Sequence variants of a minibinder against a bacterial antibiotic biosynthesis monooxygenase

The target is a bacterial antibiotic biosynthesis monooxygenase with the sequence: MDLIVVLTAKDTGNAAVLRELLATQATLSRKEPGCIRFEIFESQTAPGTFIVVERWQSQEALDVHRKAEAITTVYIPKILPLVERTLHVCTVLPGT

The starting design is a 74-residue minibinder with the sequence: MSLSERLILAIEFILDVLEKDPEFDGANGRALKAYFEGEDAKLRRGERLSSEFGTATFVYAEYLRRKVAAAANR

The predicted pose of the binder on its target:
């Protein structure tokens, strides 16, 4: 299960606090069973834009993640209010 | 009960918890309250919310329900 999440700060002045919050979310998410990849990139060309690259072992692992500590204590209450979000549920292109 | 009615009830519960619990008195709590108030207003205008927001709303309401229950048992 591959996900790309684009998060754009509503106010670019929140970039520093978002870096800290996203680092915490990544740390918590990487400890979860079935988390294969959880990396966060900050755009160097679009201020306040972050790209989250996720891979989960199964749909079941992702369903558990959506209710886990990273989501309930950090993402929903602290990150979501500060960003606009776009989710891409992806398939890896064959041969790449 | 419709999905929109379930969402409104979940949001109202969330907002009630955010109003009463001192943990949410700071700037983060205010931003979170404004976020859910904005989505509640959209629902009341008949706007459709994203399925992602609907899922997040039910997840957070359940999380807060458990948190409140745990506090009552201490």
């Amino acid at each position: 299960m591959d996900l790309i999440v684009v998060l754009t700060a509503k106010d670019t002045g929140n970039a520093a606090v978002l870096r800290e919050l996203l680092a915490t979310q990544a740390t918590l998410s990487r400890k979860e069973p079935g988390c294969i990849r959880f990396e966060i990139f900050e755009s160097q060309t679009a201020p306040g834009t972050f790209i989250v690259v996720e891979r989960w072992q199964s749909q079941e692992a992702l369903d558990v993640h959506r209710k886990a500590e990273a989501i309930t204590t950090v993402y929903i209450p602290k990150i979501l209010p500060l960003v606009e979000r776009t989710l891409h549920v992806c398939t890896v292109l064959p041969g790449t | 009960m419709s999905l929109s009615e379930r969402l409104i009830l979940a949001i109202e519960f969330i907002l009630d918890v955010l109003e009463k619990d001192p943990e949410f008195d700071g700037a983060n709590g205010r931003a979170l309250k404004a976020y859910f108030e904005g989505e509640d207003a959209k629902l009341r205008r008949g706007e459709r919310l994203s399925s992602e927001f609907g899922t997040a709303t039910f997840v957070y309401a359940e999380y807060l329900r458990r948190k409140v229950a745990a506090a009552a048992n201490r």

All structures and effects on binding are computational predictions, not measurements.

The first mutant, F53D/A56D, improves predicted binding over the starting design. Both mutations lie in binder helix 3. A56 contacts only target I76, whereas D56 keeps that contact, reaches target L80 and forms a salt bridge with target R85. Binder V59 also gains packing against target I76. Position 53 has no stable contact before or after, so pairing D56 with the arginine is the likelier source of the gain, although the two mutations are not separated. This mutant becomes the reference, the running best on which further mutants are built and against which they are judged.

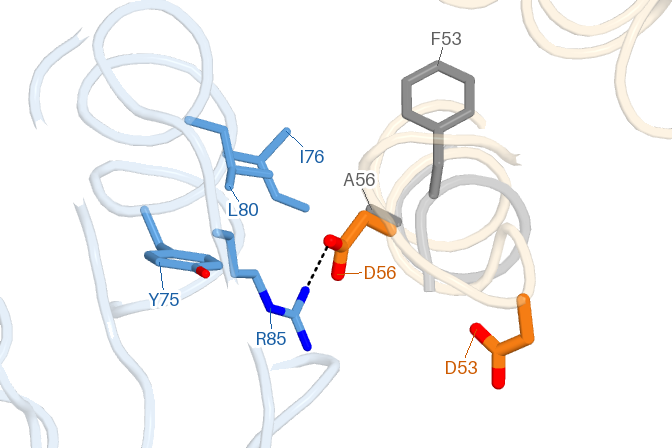
F53D/A56D with target Y75, I76, L80 and R85; in close-ups, old side chains are gray, new ones orange and target residues blue. Only one of the repeated predictions is pictured each time, with dashes for its possible hydrogen bonds; a bond that most other predictions lack is treated as absent in the text.

Y35E/F36W, in binder helix 2, has a strongly negative predicted effect. In the reference, Y35 rests against target L80 and P81, and F36 only grazes target I76. The mutant cannot be placed reliably on the target, so its contacts are unknown. A carboxylate is plausibly a poor substitute for an aromatic ring on this nonpolar patch, but the added bulk of W36 may also contribute.

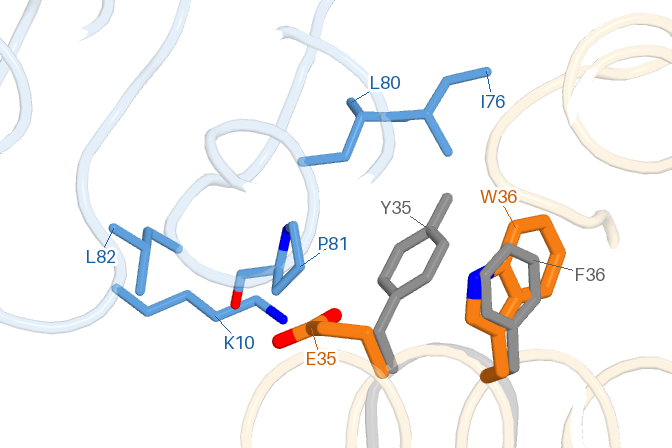
Y35E/F36W overlaid on the reference pose, with target K10, I76, L80, P81 and L82.

With N28R/A31E, also in helix 2, the modelled interaction gets weaker. N28 lightly brushes target P77 and K78, while the longer R28 packs against K78. Binder position 31 stays peripheral, with the alanine skimming target P81 and the glutamate skimming P81 and L82. Placing a positive side chain beside a lysine may cost more than the added packing returns, though an effect of E31 cannot be excluded.

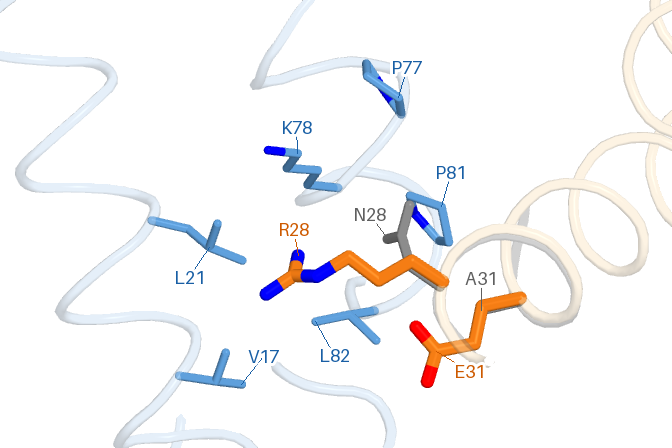
N28R/A31E near target P77, K78, P81 and L82.

The N28E/D40L mutant is more likely to bind, by the model. In place of the glancing contacts of N28, E28 both packs against target K78 and forms a salt bridge with it. Position 40, further along helix 2, holds no stable contact as either residue, and binder E52 loses its packing against target L87. The contrast with R28 suggests that charge complementarity with the lysine matters, although each of these mutants carries a second mutation. N28E and D40L both join the reference.

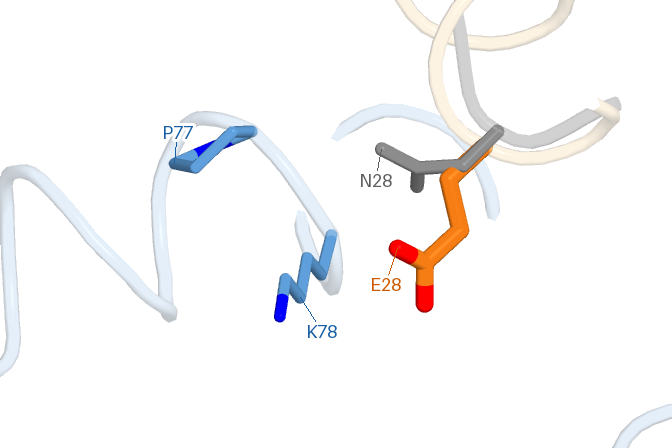
N28E beside target P77 and K78.

Predicted binding is greatly reduced by E52K/V59E in helix 3. V59 packs against target K67 and I76, but E59 finds no lasting partner, and K52 exchanges the faint contact of E52 with target R85 for an equally faint one with target E84. The binder shifts, separating its L32, Y35 and T55 from target P77, P81 and R66, respectively. Likely causes are a charge at a site suited to nonpolar packing and a lysine introduced near the target arginine.

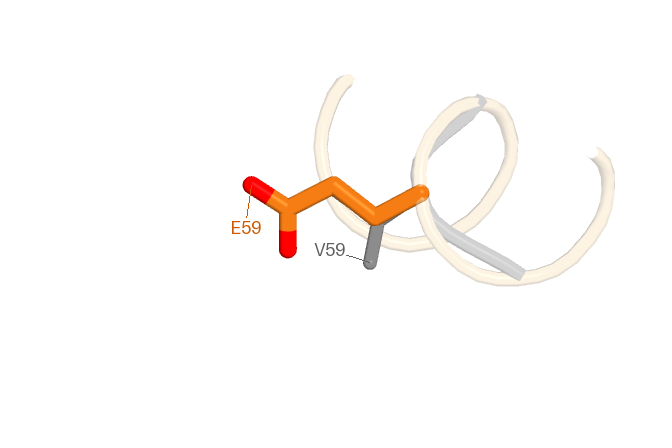
V59E, with the reference binder overlaid on the mutant pose and no target residue near enough to draw.

L32G/F36L makes the modelled interaction much weaker. The reference uses L32 to cover target P77, with F36 at the margin of target I76, and no dependable bound arrangement emerges for the mutant. Glycine removes the side chain that meets the proline and also tends to destabilize helices. Either could account for the loss, as could altered packing of helix 2 around position 36.

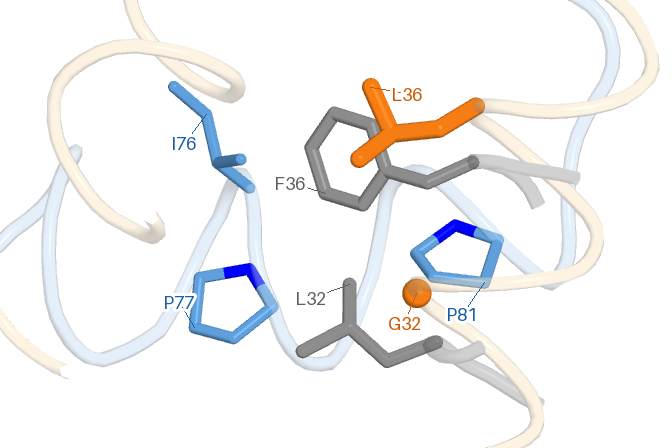
L32G/F36L with target I76, P77 and P81.

For S51P/T55L, in helix 3, the predicted effect is positive. T55 both hydrogen bonds to and packs against target R66, whereas L55 keeps only the packing. P51 gives up the slight contact of S51 with target R85, but that arginine gains packing from binder E52 and a salt bridge from binder D53. Proline may settle this end of the helix so that its acidic residues meet the arginine, or leucine may suit the aliphatic stem of target R66. Both mutations are carried forward in the reference.

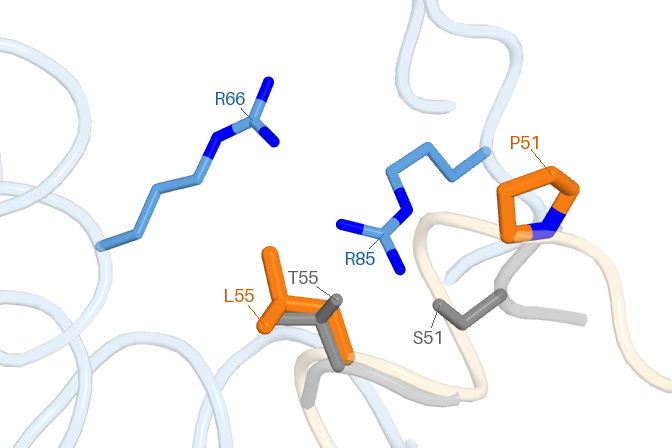
S51P/T55L alongside target R66 and R85.

E52V/Y60F leaves predicted binding essentially unchanged. V52 retains the packing of E52 against target R85 and adds target L87, while F60 lies on target I76 and P77 just as Y60 does. This suggests that the ring at position 60 matters more than its hydroxyl, and that position 52 need not be charged. Neither mutation is kept.

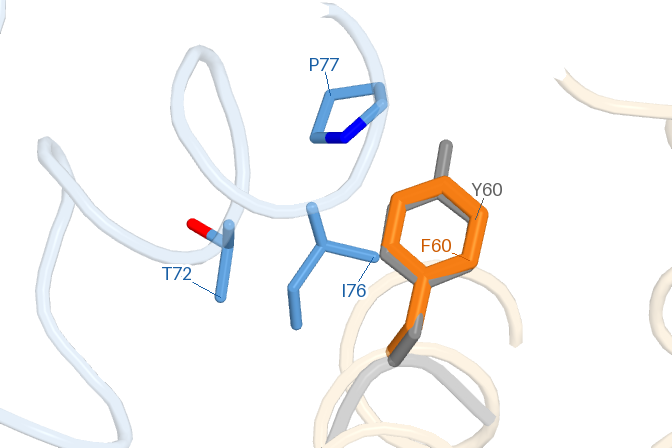
Y60F with target T72, I76 and P77.

By the model, V59D/Y60L is far less likely to bind. In the reference these helix 3 neighbors both contact target I76, with V59 also meeting target K67 and Y60 meeting target P77. The mutant yields no trustworthy complex to inspect. As with V59E, an acid replaces the valine and the result is poor despite the nearby target lysine, which points to a need for nonpolar packing. Loss of the ring at position 60 may add to the damage.

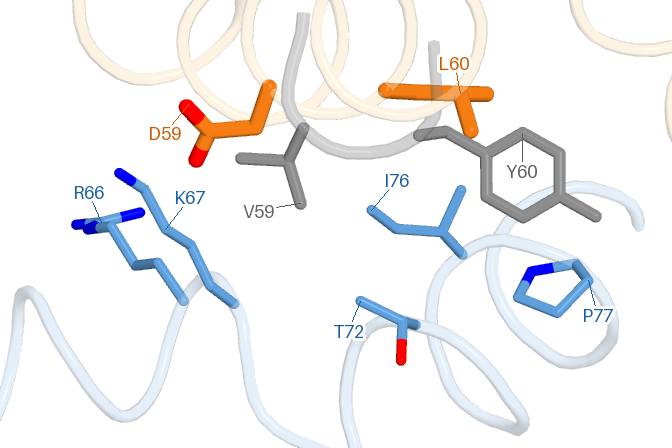
V59D/Y60L with target R66, K67, T72, I76 and P77.

E52F/D56T sharply reduces predicted binding. F52 extends from target R85 onto target Y75 and L80, but T56 keeps only target I76, losing both the L80 contact and the R85 salt bridge made by the aspartate. The bridge from binder D53 to target R85 also disappears, as does the packing of binder L55 against target R66. The added aromatic contact apparently cannot make up for the disruption around the two arginines.

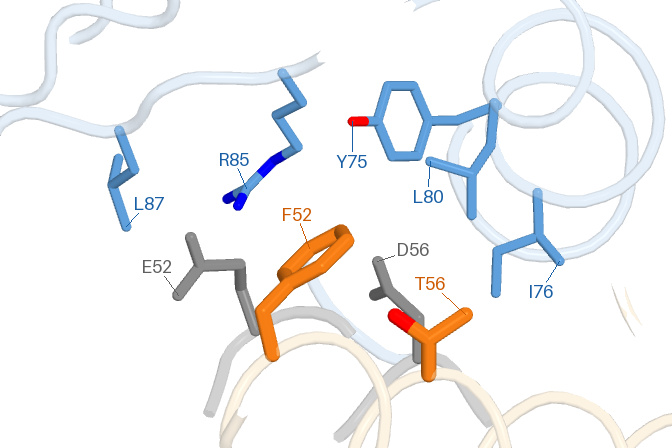
E52F/D56T among target Y75, I76, L80, R85 and L87.

The predicted effect of E19D/L55Q is neutral. Position 19, in binder helix 1, makes no persistent contact with either side chain. Q55 replaces the packing of leucine against target R66 with a hydrogen bond to the same residue. Arginine offers both an aliphatic stem and a polar tip, and the two kinds of contact seem about equally useful here. The reference keeps E19 and L55.

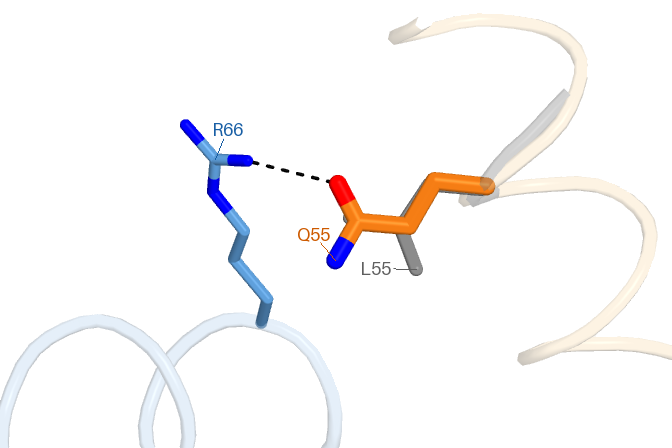
L55Q next to target R66.

The modelled interaction becomes much weaker with Y35I/Y60H. The mutations replace a tyrosine on each of helices 2 and 3: Y35, which covers target L80 and P81, and Y60, which covers target I76 and P77. The placement of the mutant is too uncertain to assign new contacts. Isoleucine lacks the broad face of tyrosine, and histidine is smaller and more polar, so either may cover this nonpolar surface poorly.

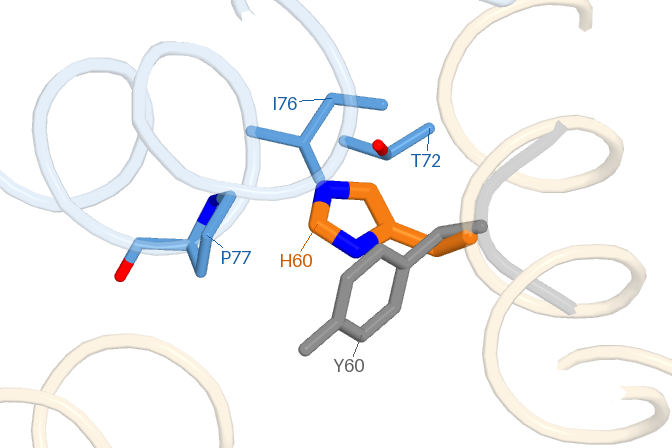
Y60H superimposed on the reference pose, with target T72, I76 and P77.

A31W/D56W has a large negative effect on predicted binding. A31 only skims target P81, whereas D56 fits against target I76 and L80 and pairs with target R85. No reliable binding mode is found for the mutant. Tryptophan at position 56 cannot form the salt bridge and is probably too large for the site, although W31 could also crowd the edge of the interface.

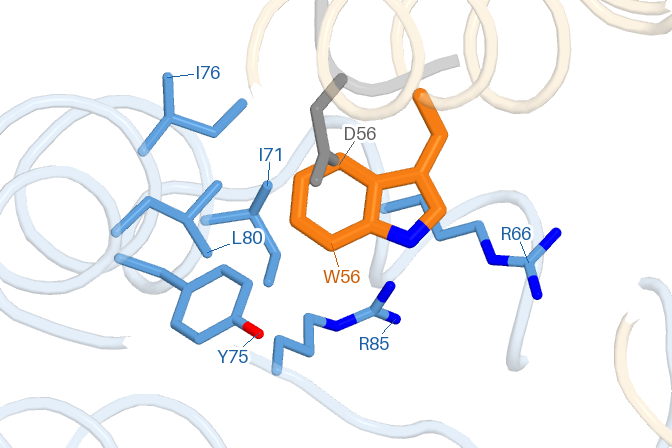
D56W with target R66, I71, Y75, I76, L80 and R85.

L32F/E52D is much less likely to bind, according to the model. F32 lies against target P81 instead of P77, the partner of the leucine. D52 leaves target R85, forming a salt bridge with target R66 and packing against target L87, while binder Y63 loses target T73. A new salt bridge thus does not ensure a gain, possibly because the larger ring at position 32 or the shorter acid at 52 disturbs the fit elsewhere.

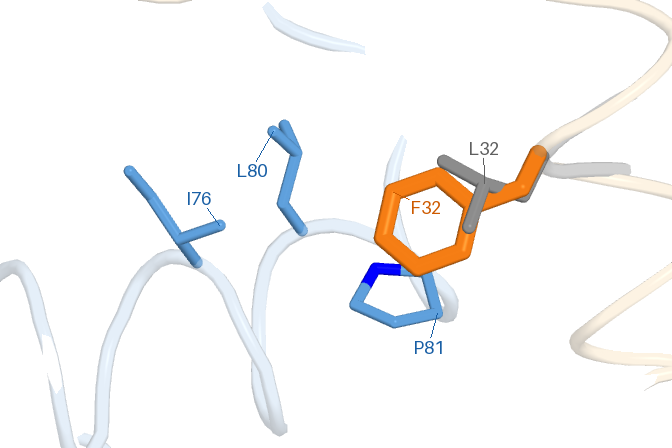
L32F with target I76, L80 and P81, the reference binder being overlaid on the mutant pose.

With L32F/E52L, predicted binding is again greatly reduced. Here the binder changes position: F32 moves from target P77 to H88 and V89, and L52 contacts target I71, Y75 and I76 as well as R85. Binder L55, V59 and Y63 lose their packing against target R66, I76 and T73, respectively. The shared L32F mutation is a reasonable suspect in this mutant and the preceding one, since both lose the contact of position 32 with target P77, but neither isolates it.

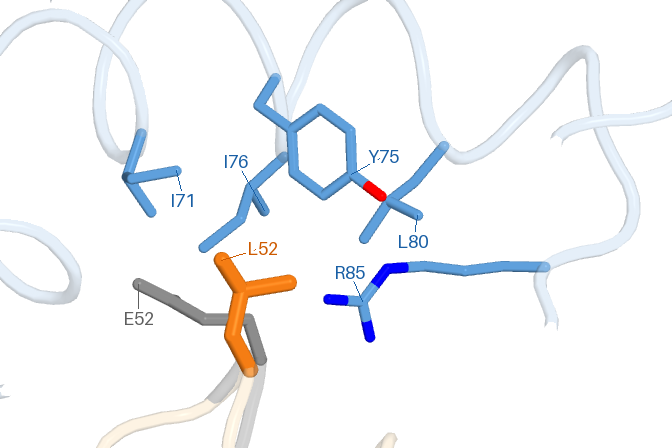
E52L with target I71, Y75, I76, L80 and R85, showing the reference binder superimposed on the mutant pose.

L55E/D56S leaves the modelled interaction about as strong as that of the reference. E55 turns the packing against target R66 into a salt bridge. S56 stays against target I76, loses target L80 and hydrogen bonds to target R85 in place of the aspartate's salt bridge, while binder E52 gains a backbone hydrogen bond with that arginine. A small polar residue that still engages it may be sufficient at position 56, or E55 may be offsetting a loss. The mutant is not adopted.

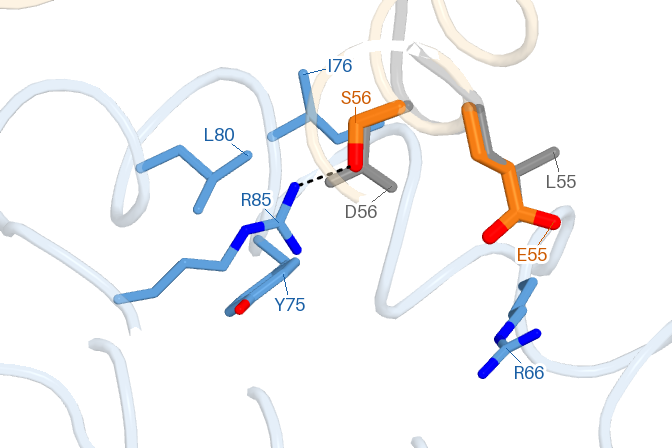
L55E/D56S with target R66, Y75, I76, L80 and R85.

I14V/L55E produces no appreciable change in predicted binding. Position 14, in helix 1, has no stable target contact before or after, and E55 again trades packing for a salt bridge with target R66. With D56 retained, the glutamate shows no evident advantage over leucine, which makes it likelier that serine is itself tolerated at position 56. The reference stands.

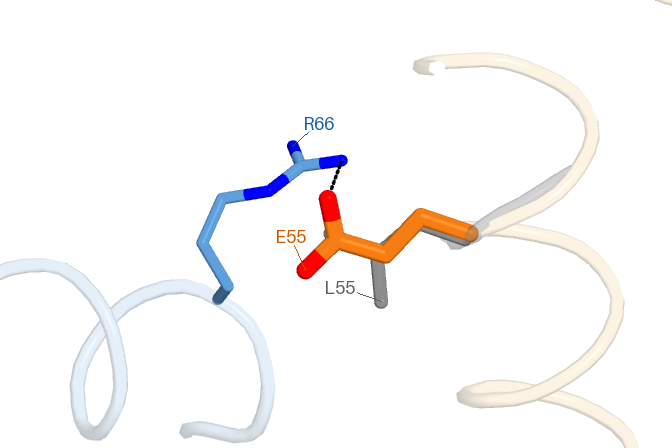
L55E beside target R66.

For E52M/D56F the predicted effect is strongly negative. The mutations remove two acidic side chains that meet target R85, with D56 also fitting against target I76 and L80, and the mutant has no well-defined position on the target. The result resembles that for A31W/D56W and supports the inference that position 56 cannot accommodate a large aromatic residue, although M52 may share responsibility.

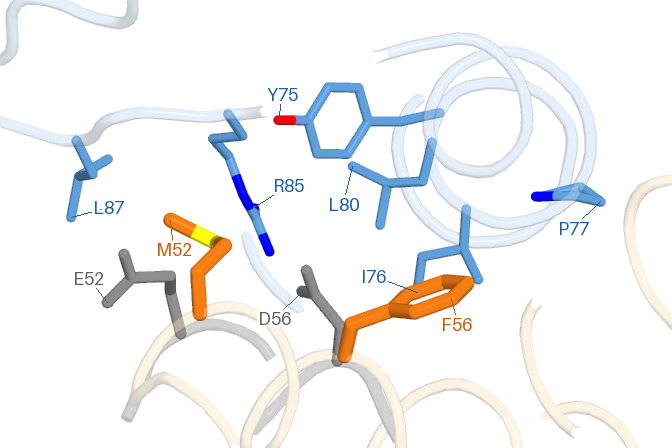
E52M/D56F overlaid on the reference pose, with target Y75, I76, P77, L80, R85 and L87.

The best design overall is N28E/D40L/S51P/F53D/T55L/A56D. Its predicted binding is greatly improved over the starting design, and its interface is modelled with confidence. Its sequence is: MSLSERLILAIEFILDVLEKDPEFDGAEGRALKAYFEGELAKLRRGERLSPEDGLDTFVYAEYLRRKVAAAANR

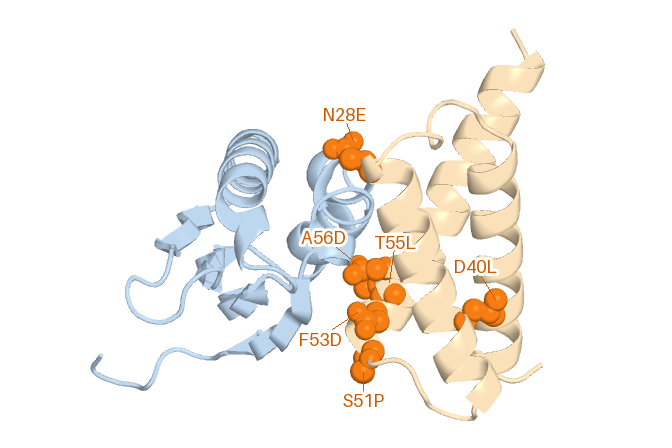
The whole final complex, with the target in pale blue, the binder in pale orange and side chains that differ from the start as orange spheres.

The predictions favor a binder that covers the nonpolar surface formed by target I76, P77, L80 and P81 with well-fitted hydrophobic side chains. On binder helix 2, these are L32 against target P77 and Y35 against target L80 and P81. On helix 3, they are V59 against target K67 and I76, and tyrosine or phenylalanine at position 60 against target I76 and P77. Binder Y63 extends the interface to target T72 and T73, but is never varied.

Around this core, the predictions favor acidic or polar partners for the target's basic residues. Binder position 56 appears to need a small side chain that engages target R85, either aspartate or, alongside E55, serine, and binder D53 supplies a further salt bridge in the design carrying P51. Glutamate is favored at position 28 near target K78, although the final complex shows packing there without a salt bridge. Position 55 can meet target R66 with leucine, glutamine or glutamate, and position 52 accepts glutamate or valine.

Because all mutations come in pairs, the substitutions to avoid are inferred. The predictions disfavor mutants with arginine at binder position 28, glycine or phenylalanine at 32, glutamate or isoleucine at 35, threonine or a large aromatic residue at 56, an acid at 59, or leucine or histidine at 60. They also disfavor extra contacts at position 52 that come at the expense of the core packing or the salt bridges to target R85.